# Nanobody replacements against a cysteine-rich CPCC protein

The target was a cysteine-rich CPCC protein from Gammaproteobacteria.

Target sequence, possibly a single domain: METCACCGFNTIGEKGCYEICDICYWEDDNVQEADPWFPGGANSPSLYQAQLNFQKFGAMEERFTSNVREPNAEDKRNPKWRSLSVEDKSYCTTPSEIEKVWGTSHSTSYNYWERNA

Starting nanobody, numbered sequentially like the target: QVQLVESGGGLVQAGDSLRLSCAASGRTVSYGSMGWFRQALGKEREFVAVIYGDDGSTYYTDSVKGRFTISRDNAKNTVYLQMNSLKPEDTAVYYCARVPRGFYYGYDYYRYIAYWGQGTQVTVSS

Predicted structure:
């Protein structure tokens, strides 16, 4: 199981396939992971805002609070995952640069918490 | 894995109707957004219609608005495209696809679509 970028739980079976996390309802989107401050990809909020929303509402967006489930003892959170901080913004690819590579086989790391390790 | 299989294409005359079906394996129809795309000979694949998984809202390209209807049957894990008042310009291979919720369909959006069907040919003769 792969890690959901929004909540850190290992809920994703295959990255890059638009899977939806059961715990927070984030739809896996490599563009929004490449630029965590980019709103309007597969998800209306940016990844950064979605993480804040999860802390506040228990879902990536308030309108999805009835679509999610609480984590339980069987759920595993990736110990390397961390929430985004404003310092992470220096590694972002801008939306205009993302449009230049859109539609290529180029993939960016889904794992910002491992970037520059 | 998600697998999509289109059916219902064929040869028809202008003004006729057809209904396309897209059978999905897994539960992507119930929880994911799904779209129909088409590719005419010598042209790039283009967006036709989308049904969003979160609220069931639908959107259409201008050339089919009022003539085509996207719908789904979650019990059958199937998405449909009802095509009425068909025109020769509708001739194309029609593809269904898993669509991310929230992307605008004016970009090279198909490059981010993870799952495509094999396509079904629709030919509309005058």
């Amino acid at each position: 199981m792969e890690t959901c970028a929004c909540c850190g739980f290992n809920t994703i079976g295959e990255k890059g396939c638009y899977e939806i996390c059961d715990i927070c309802y984030w739809e896996d989107d490599n563009v929004q992971e490449a630029d965590p401050w980019f709103p309007g990809g597969a998800n209306s909020p940016s990844l950064y805002q979605a993480q804040l929303n999860f802390q506040k509402f228990g879902a990536m967006e308030e309108r999805f609070t009835s679509n999610v489930r609480e984590p339980n003892a069987e759920d595993k959170r990736n110990p390397k995952w961390r929430s985004l901080s404003v310092e992470d913004k220096s590694y972002c690819t801008t939306p205009s640069e993302i449009e230049k590579v859109w539609g290529t086989s180029h993939s960016t790391s889904y794992n910002y918490w491992e970037r520059n390790a | 894995q998600v697998q999509l299989v289109e059916s219902g294409g064929g040869l028809v005359q202008a003004g006729d109707s057809l209904r396309l079906s897209c059978a999905a394996s897994g539960r992507t129809v119930s929880y994911g957004s799904m779209g129909w795309f088409r590719q005419a000979l010598g042209k790039e694949r283009e967006f036709v219609a989308v049904i969003y998984g979160d609220d069931g809202s639908t959107y259409y390209t201008d050339s089919v608005k009022g003539r085509f209807t996207i719908s789904r049957d979650n019990a059958k894990n199937t998405v449909y495209l009802q095509m009425n008042s068909l025109k020769p310009e509708d001739t194309a291979v029609y593809y269904c696809a898993r669509v991310p919720r929230g992307f605008y369909y004016g970009y090279d959006y198909y490059r981010y679509i993870a799952y495509w069907g094999q396509g079904t040919q629709v030919t509309v003769s005058s």

Every structure and outcome here was computed, and none was measured.

## R101V and F103R

Against the target, the R101V/F103R candidate was predicted to perform worse than the starting design, which remained the current lead. The replacements moved a positive charge along CDR3 and removed an aromatic ring. Neither sequence gave a reliable binding mode, so contacts could not explain the difference.

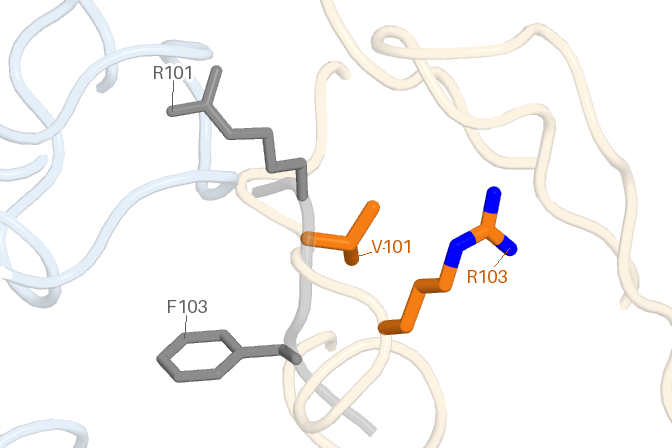
R101V and F103R, overlaid on the new pose, with old side chains gray, new ones orange and no target residue (blue in other close-ups) near enough to draw. In every panel, a dashed line is a polar contact in that particular model; the text goes by what most predictions agree on, which may be fewer bonds.

## G102S and Y112W

With G102S and Y112W, binding was predicted to be tighter, and this candidate became the current lead. A credible complex emerged where there had been none. In CDR3, Ser102 hydrogen-bonded to the backbone of target Gly41, while Trp112 lay against target Gly41 and Trp102 and made a backbone hydrogen bond to target Tyr18. A small hydroxyl suits exposed backbone and an indole offers a broad packing face, so either replacement could have helped.

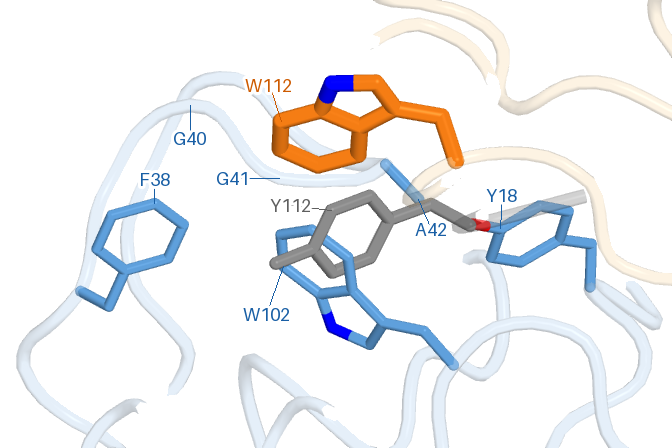
Y112W, overlaid on the new pose, with target Tyr18, Gly41, Ala42 and Trp102.

## Y31R

The modelled Y31R complex held together about as tightly as the current lead, which was kept. In CDR1, Tyr31 had only grazed target Ile20 and Tyr25. Arg31 rested against both and formed a salt bridge with target Asp22. The cost of desolvating the charges and ordering a flexible side chain may have cancelled the gain.

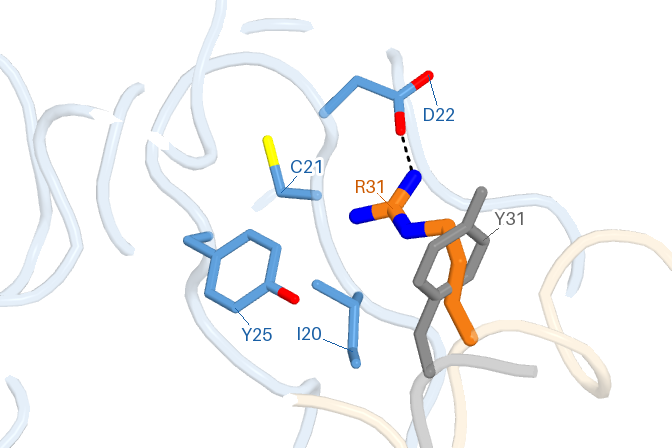
Y31R beside target Ile20, Cys21, Asp22 and Tyr25.

## R98I and R101N

For R98I with R101N, predicted binding deteriorated sharply, and the pair was discarded. Both CDR3 arginines had formed salt bridges with target Glu27. Arg98 had also leaned on target Tyr18 and hydrogen-bonded to its backbone, while Arg101 had bonded to the backbone of target Tyr25 and packed against target Phe64. The candidate had no dependable pose, plausibly because neither neutral replacement could balance Glu27.

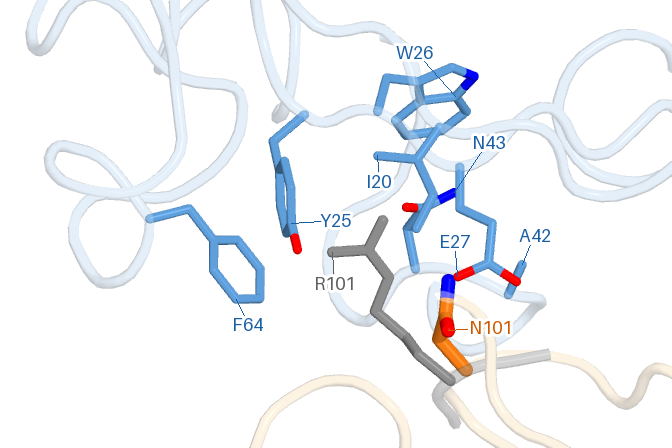
R101N, overlaid on the earlier pose, with target Tyr25, Glu27, Asn43 and Phe64.

## G32N and I113L

The G32N/I113L candidate was expected to bind worse than the current lead and was dropped. Gly32 in CDR1 had brushed target Ile20, and Ile113 in CDR3 had brushed target Gly103. Such marginal contacts did not explain why the pose became uncertain, though either replacement might have altered a loop's shape.

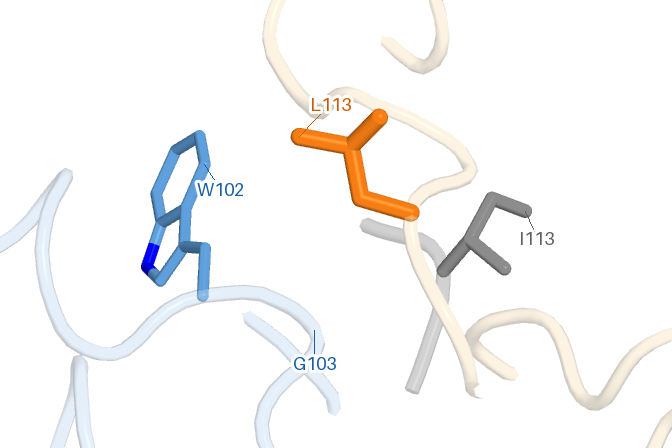
I113L, overlaid on the earlier pose, near target Trp102 and Gly103.

## R27D

For R27D, the model expected binding to fall steeply, so Arg27 stayed. This CDR1 residue had formed a salt bridge with target Asp22, and with aspartate in its place no convincing complex was found. Reversing the charge probably turned attraction into repulsion at this acidic patch.

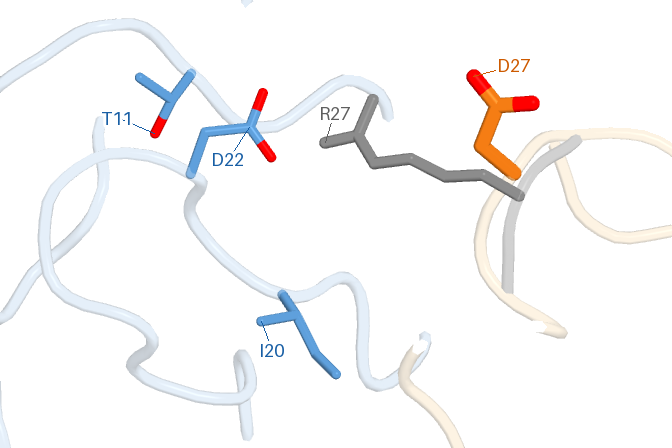
R27D, overlaid on the earlier pose, with target Thr11, Ile20 and Asp22.

## P100M and I113V

The P100M/I113V form performed better in the prediction and became the current lead. In CDR3, Met100 sat against target Tyr18 and Ala42, as proline had, while Val113 gave up the faint contact with target Gly103.

Elsewhere, binder Asp54 and Arg111 gained backbone hydrogen bonds to target Asn67 and Trp102, respectively. Binder Arg98 lost its packing with target Tyr18, Trp112 lost its hydrogen bond to that residue, and Ala114 left target Cys17. The benefit may have come from the loops settling differently, and could not be assigned to one replacement.

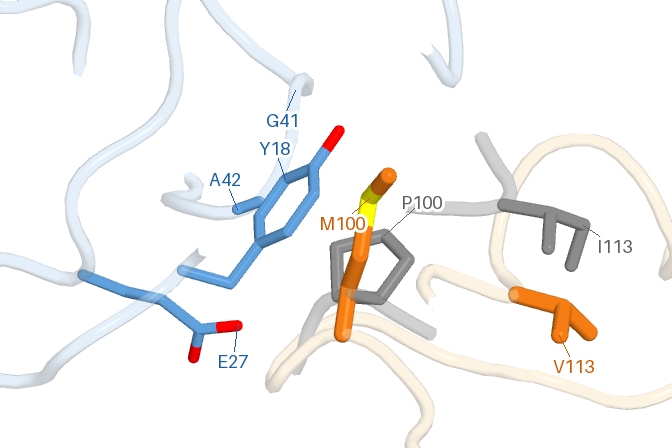
P100M and I113V with target Tyr18, Glu27, Gly41 and Ala42.

## A114L and Y115F

With A114L and Y115F, predicted binding was far looser, and the current lead stood. At the end of CDR3, Ala114 had nestled against target Tyr18, and Tyr115 had lightly touched target Cys17, Tyr18 and His106. The candidate yielded no trustworthy pose. Leucine may have crowded Tyr18, although loss of the binder's tyrosine hydroxyl could also have mattered.

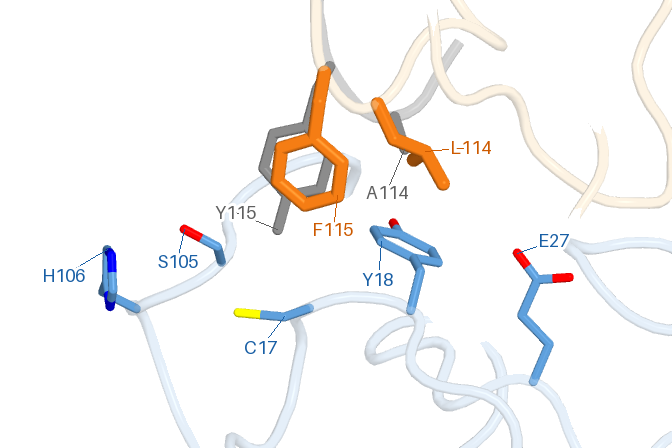
A114L and Y115F with target Cys17, Tyr18, Glu27 and His106.

## D54E

The D54E complex was computed to bind more tightly, making this candidate the current lead. In CDR2, Glu54 kept the aspartate's packing against target Tyr25 and Phe64 and its backbone hydrogen bond to target Asn67, but lost the salt bridge with target Arg63. The contacts alone did not account for the gain. The extra methylene may have fitted the aromatic surface better.

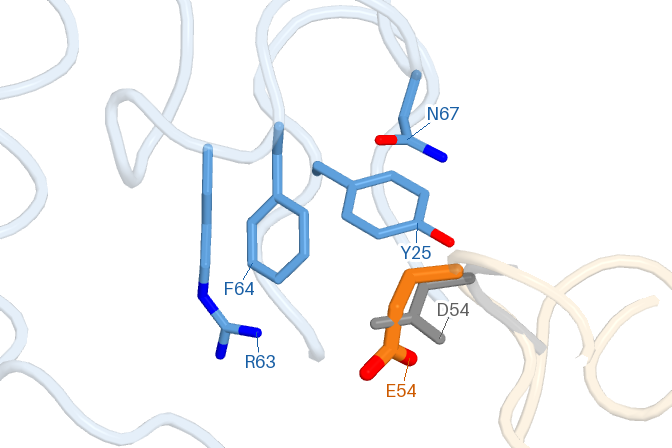
D54E among target Tyr25, Arg63, Phe64 and Asn67.

## Y31R and S33L

Relative to the current lead, predicted binding deteriorated greatly for Y31R with S33L, and neither was kept. In CDR1, Arg31 traded the tyrosine's packing against target Ile20 for a salt bridge with target Asp22. Neither Ser33 nor Leu33 touched the target consistently.

Binder Arg101 gained a salt bridge with target Glu27, but Glu54 lost its hydrogen bond to target Asn67 and Arg111 lost its salt bridge with target Glu99. These distant changes suggested a shift across the interface.

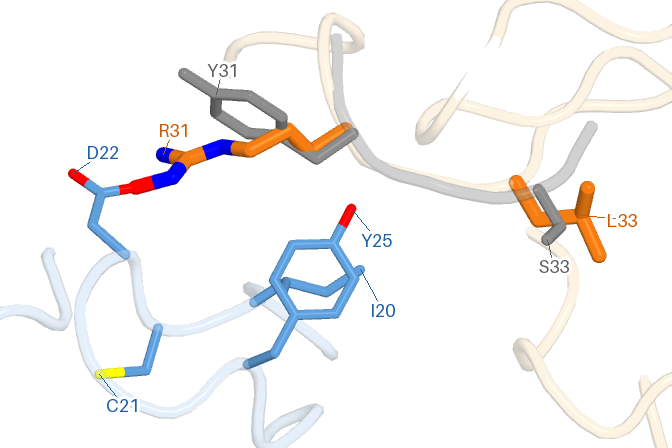
Y31R and S33L with target Ile20, Cys21, Asp22 and Tyr25.

## M100F and S102M

The M100F/S102M candidate was predicted to bind much worse and was set aside. In CDR3, Met100 had lain against target Tyr18 and Ala42, while Ser102 had hydrogen-bonded to the backbones of target Gly41 and Ala42. No reliable pose remained. A rigid ring at 100 and a longer side chain without a hydroxyl at 102 could each have spoiled this close approach.

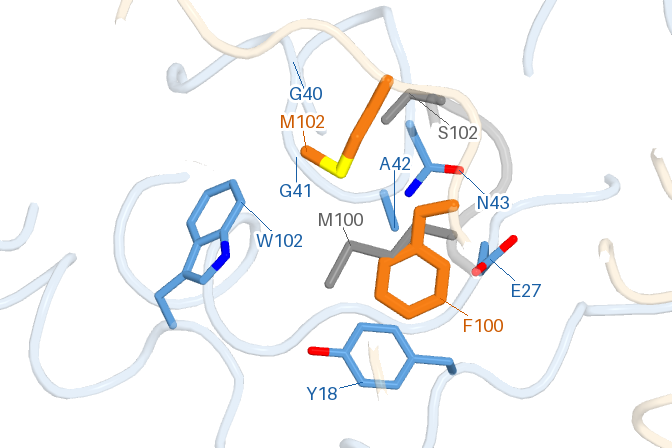
M100F and S102M, overlaid on the earlier pose, with target Tyr18, Gly41, Ala42 and Trp102.

## Y52N

For Y52N, the model expected a large fall in binding, and Tyr52 was retained. This CDR2 residue had made no lasting contact with the target, so contacts did not explain why the complex became uncertain. Its ring may have supported the nanobody's own loops.

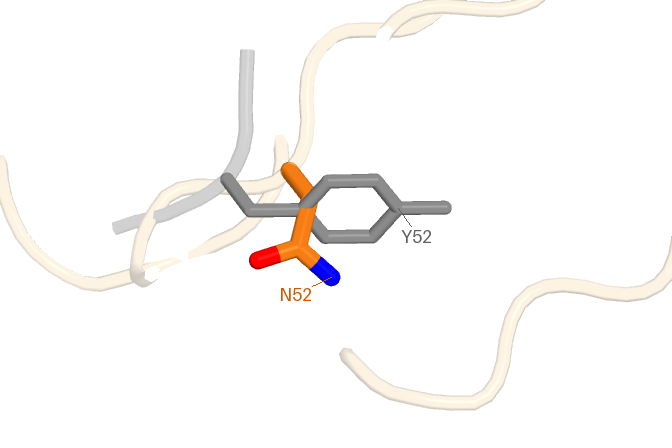
Y52N, with no target residue near enough to draw.

## M100S and W112E

Against the target, the M100S/W112E form was predicted to perform far worse, leaving the current lead unchanged. In CDR3, Met100 had covered target Tyr18 and Ala42, and Trp112 had rested against target Trp102. The candidate lacked a credible pose. Both replacements removed nonpolar surface, and glutamate added negative charge near an acidic target, so either could have been responsible.

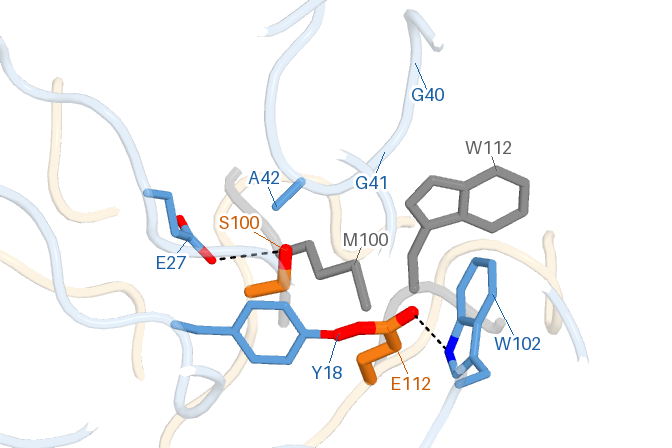
M100S and W112E with target Tyr18, Glu27, Ala42 and Trp102.

## S102Y and R111K

With S102Y and R111K, predicted binding was much looser, and the pair was rejected. Besides the bonds from Ser102 to target Gly41 and Ala42, CDR3 had used Arg111 to form a salt bridge with target Glu99 and to pack against and hydrogen-bond to target Trp102. No dependable complex was found. Tyrosine may have been too bulky, while lysine kept the charge but lacked arginine's flat guanidinium group.

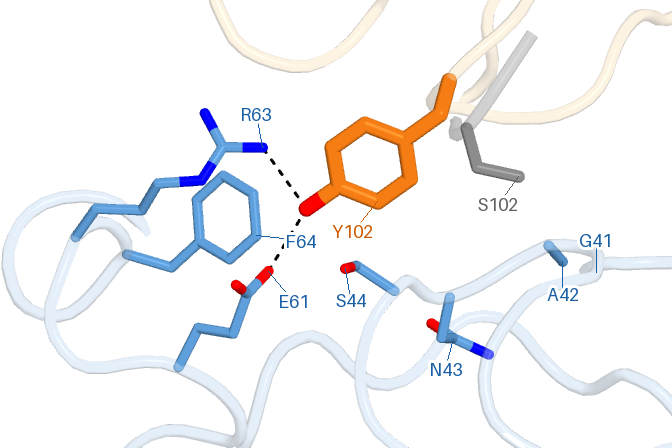
S102Y near target Gly41, Ala42, Asn43, Arg63 and Phe64.

## Y31R in the Glu54 background

The modelled complex with Y31R alone bound about as tightly as the current lead, which was retained. Packing against target Ile20 again gave way to a salt bridge with target Asp22, apparently an even exchange. This implicated Leu33, alone or together with Arg31, in the earlier Y31R/S33L loss.

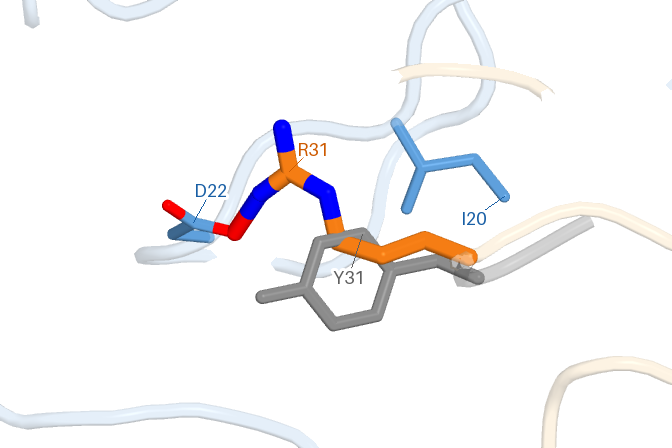
Y31R beside target Ile20 and Asp22.

## Resulting design and target preferences

The best design carried D54E, P100M, G102S, Y112W and I113V. It was predicted to bind far better than the start, with moderate confidence in its interface.

Final sequence: QVQLVESGGGLVQAGDSLRLSCAASGRTVSYGSMGWFRQALGKEREFVAVIYGEDGSTYYTDSVKGRFTISRDNAKNTVYLQMNSLKPEDTAVYYCARVMRSFYYGYDYYRWVAYWGQGTQVTVSS

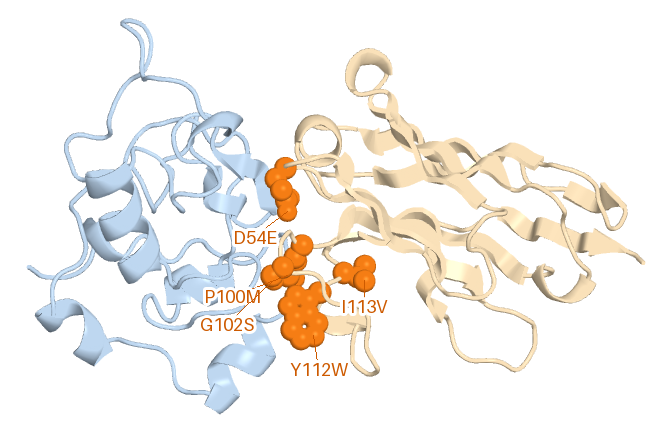
The final complex, with the target pale blue, the binder pale orange and side chains that differ from the start as orange spheres.

The predictions favored arginines facing the target's acidic residues: binder Arg27 at Glu19 and Asp22, Arg98 and Arg101 around Glu27, and Arg111 at Glu99. Only Arg27 was tested alone.

They also favored nonpolar packing, with binder Met100 and a small Ala114 against target Tyr18, and binder Trp112 against target Trp102. A compact Ser102 suited the backbone of target Gly41 and Ala42. At binder position 54, glutamate was preferred to aspartate beside target Tyr25 and Phe64, while position 31 accepted tyrosine or arginine.

The clearest changes to avoid were an acid at binder position 27 and asparagine in place of Tyr52, even though that ring lay off the interface. Paired replacements also argued, less directly, against removing the CDR3 arginines, adding bulk at 33, 102 or 114, and making 100 and 112 polar.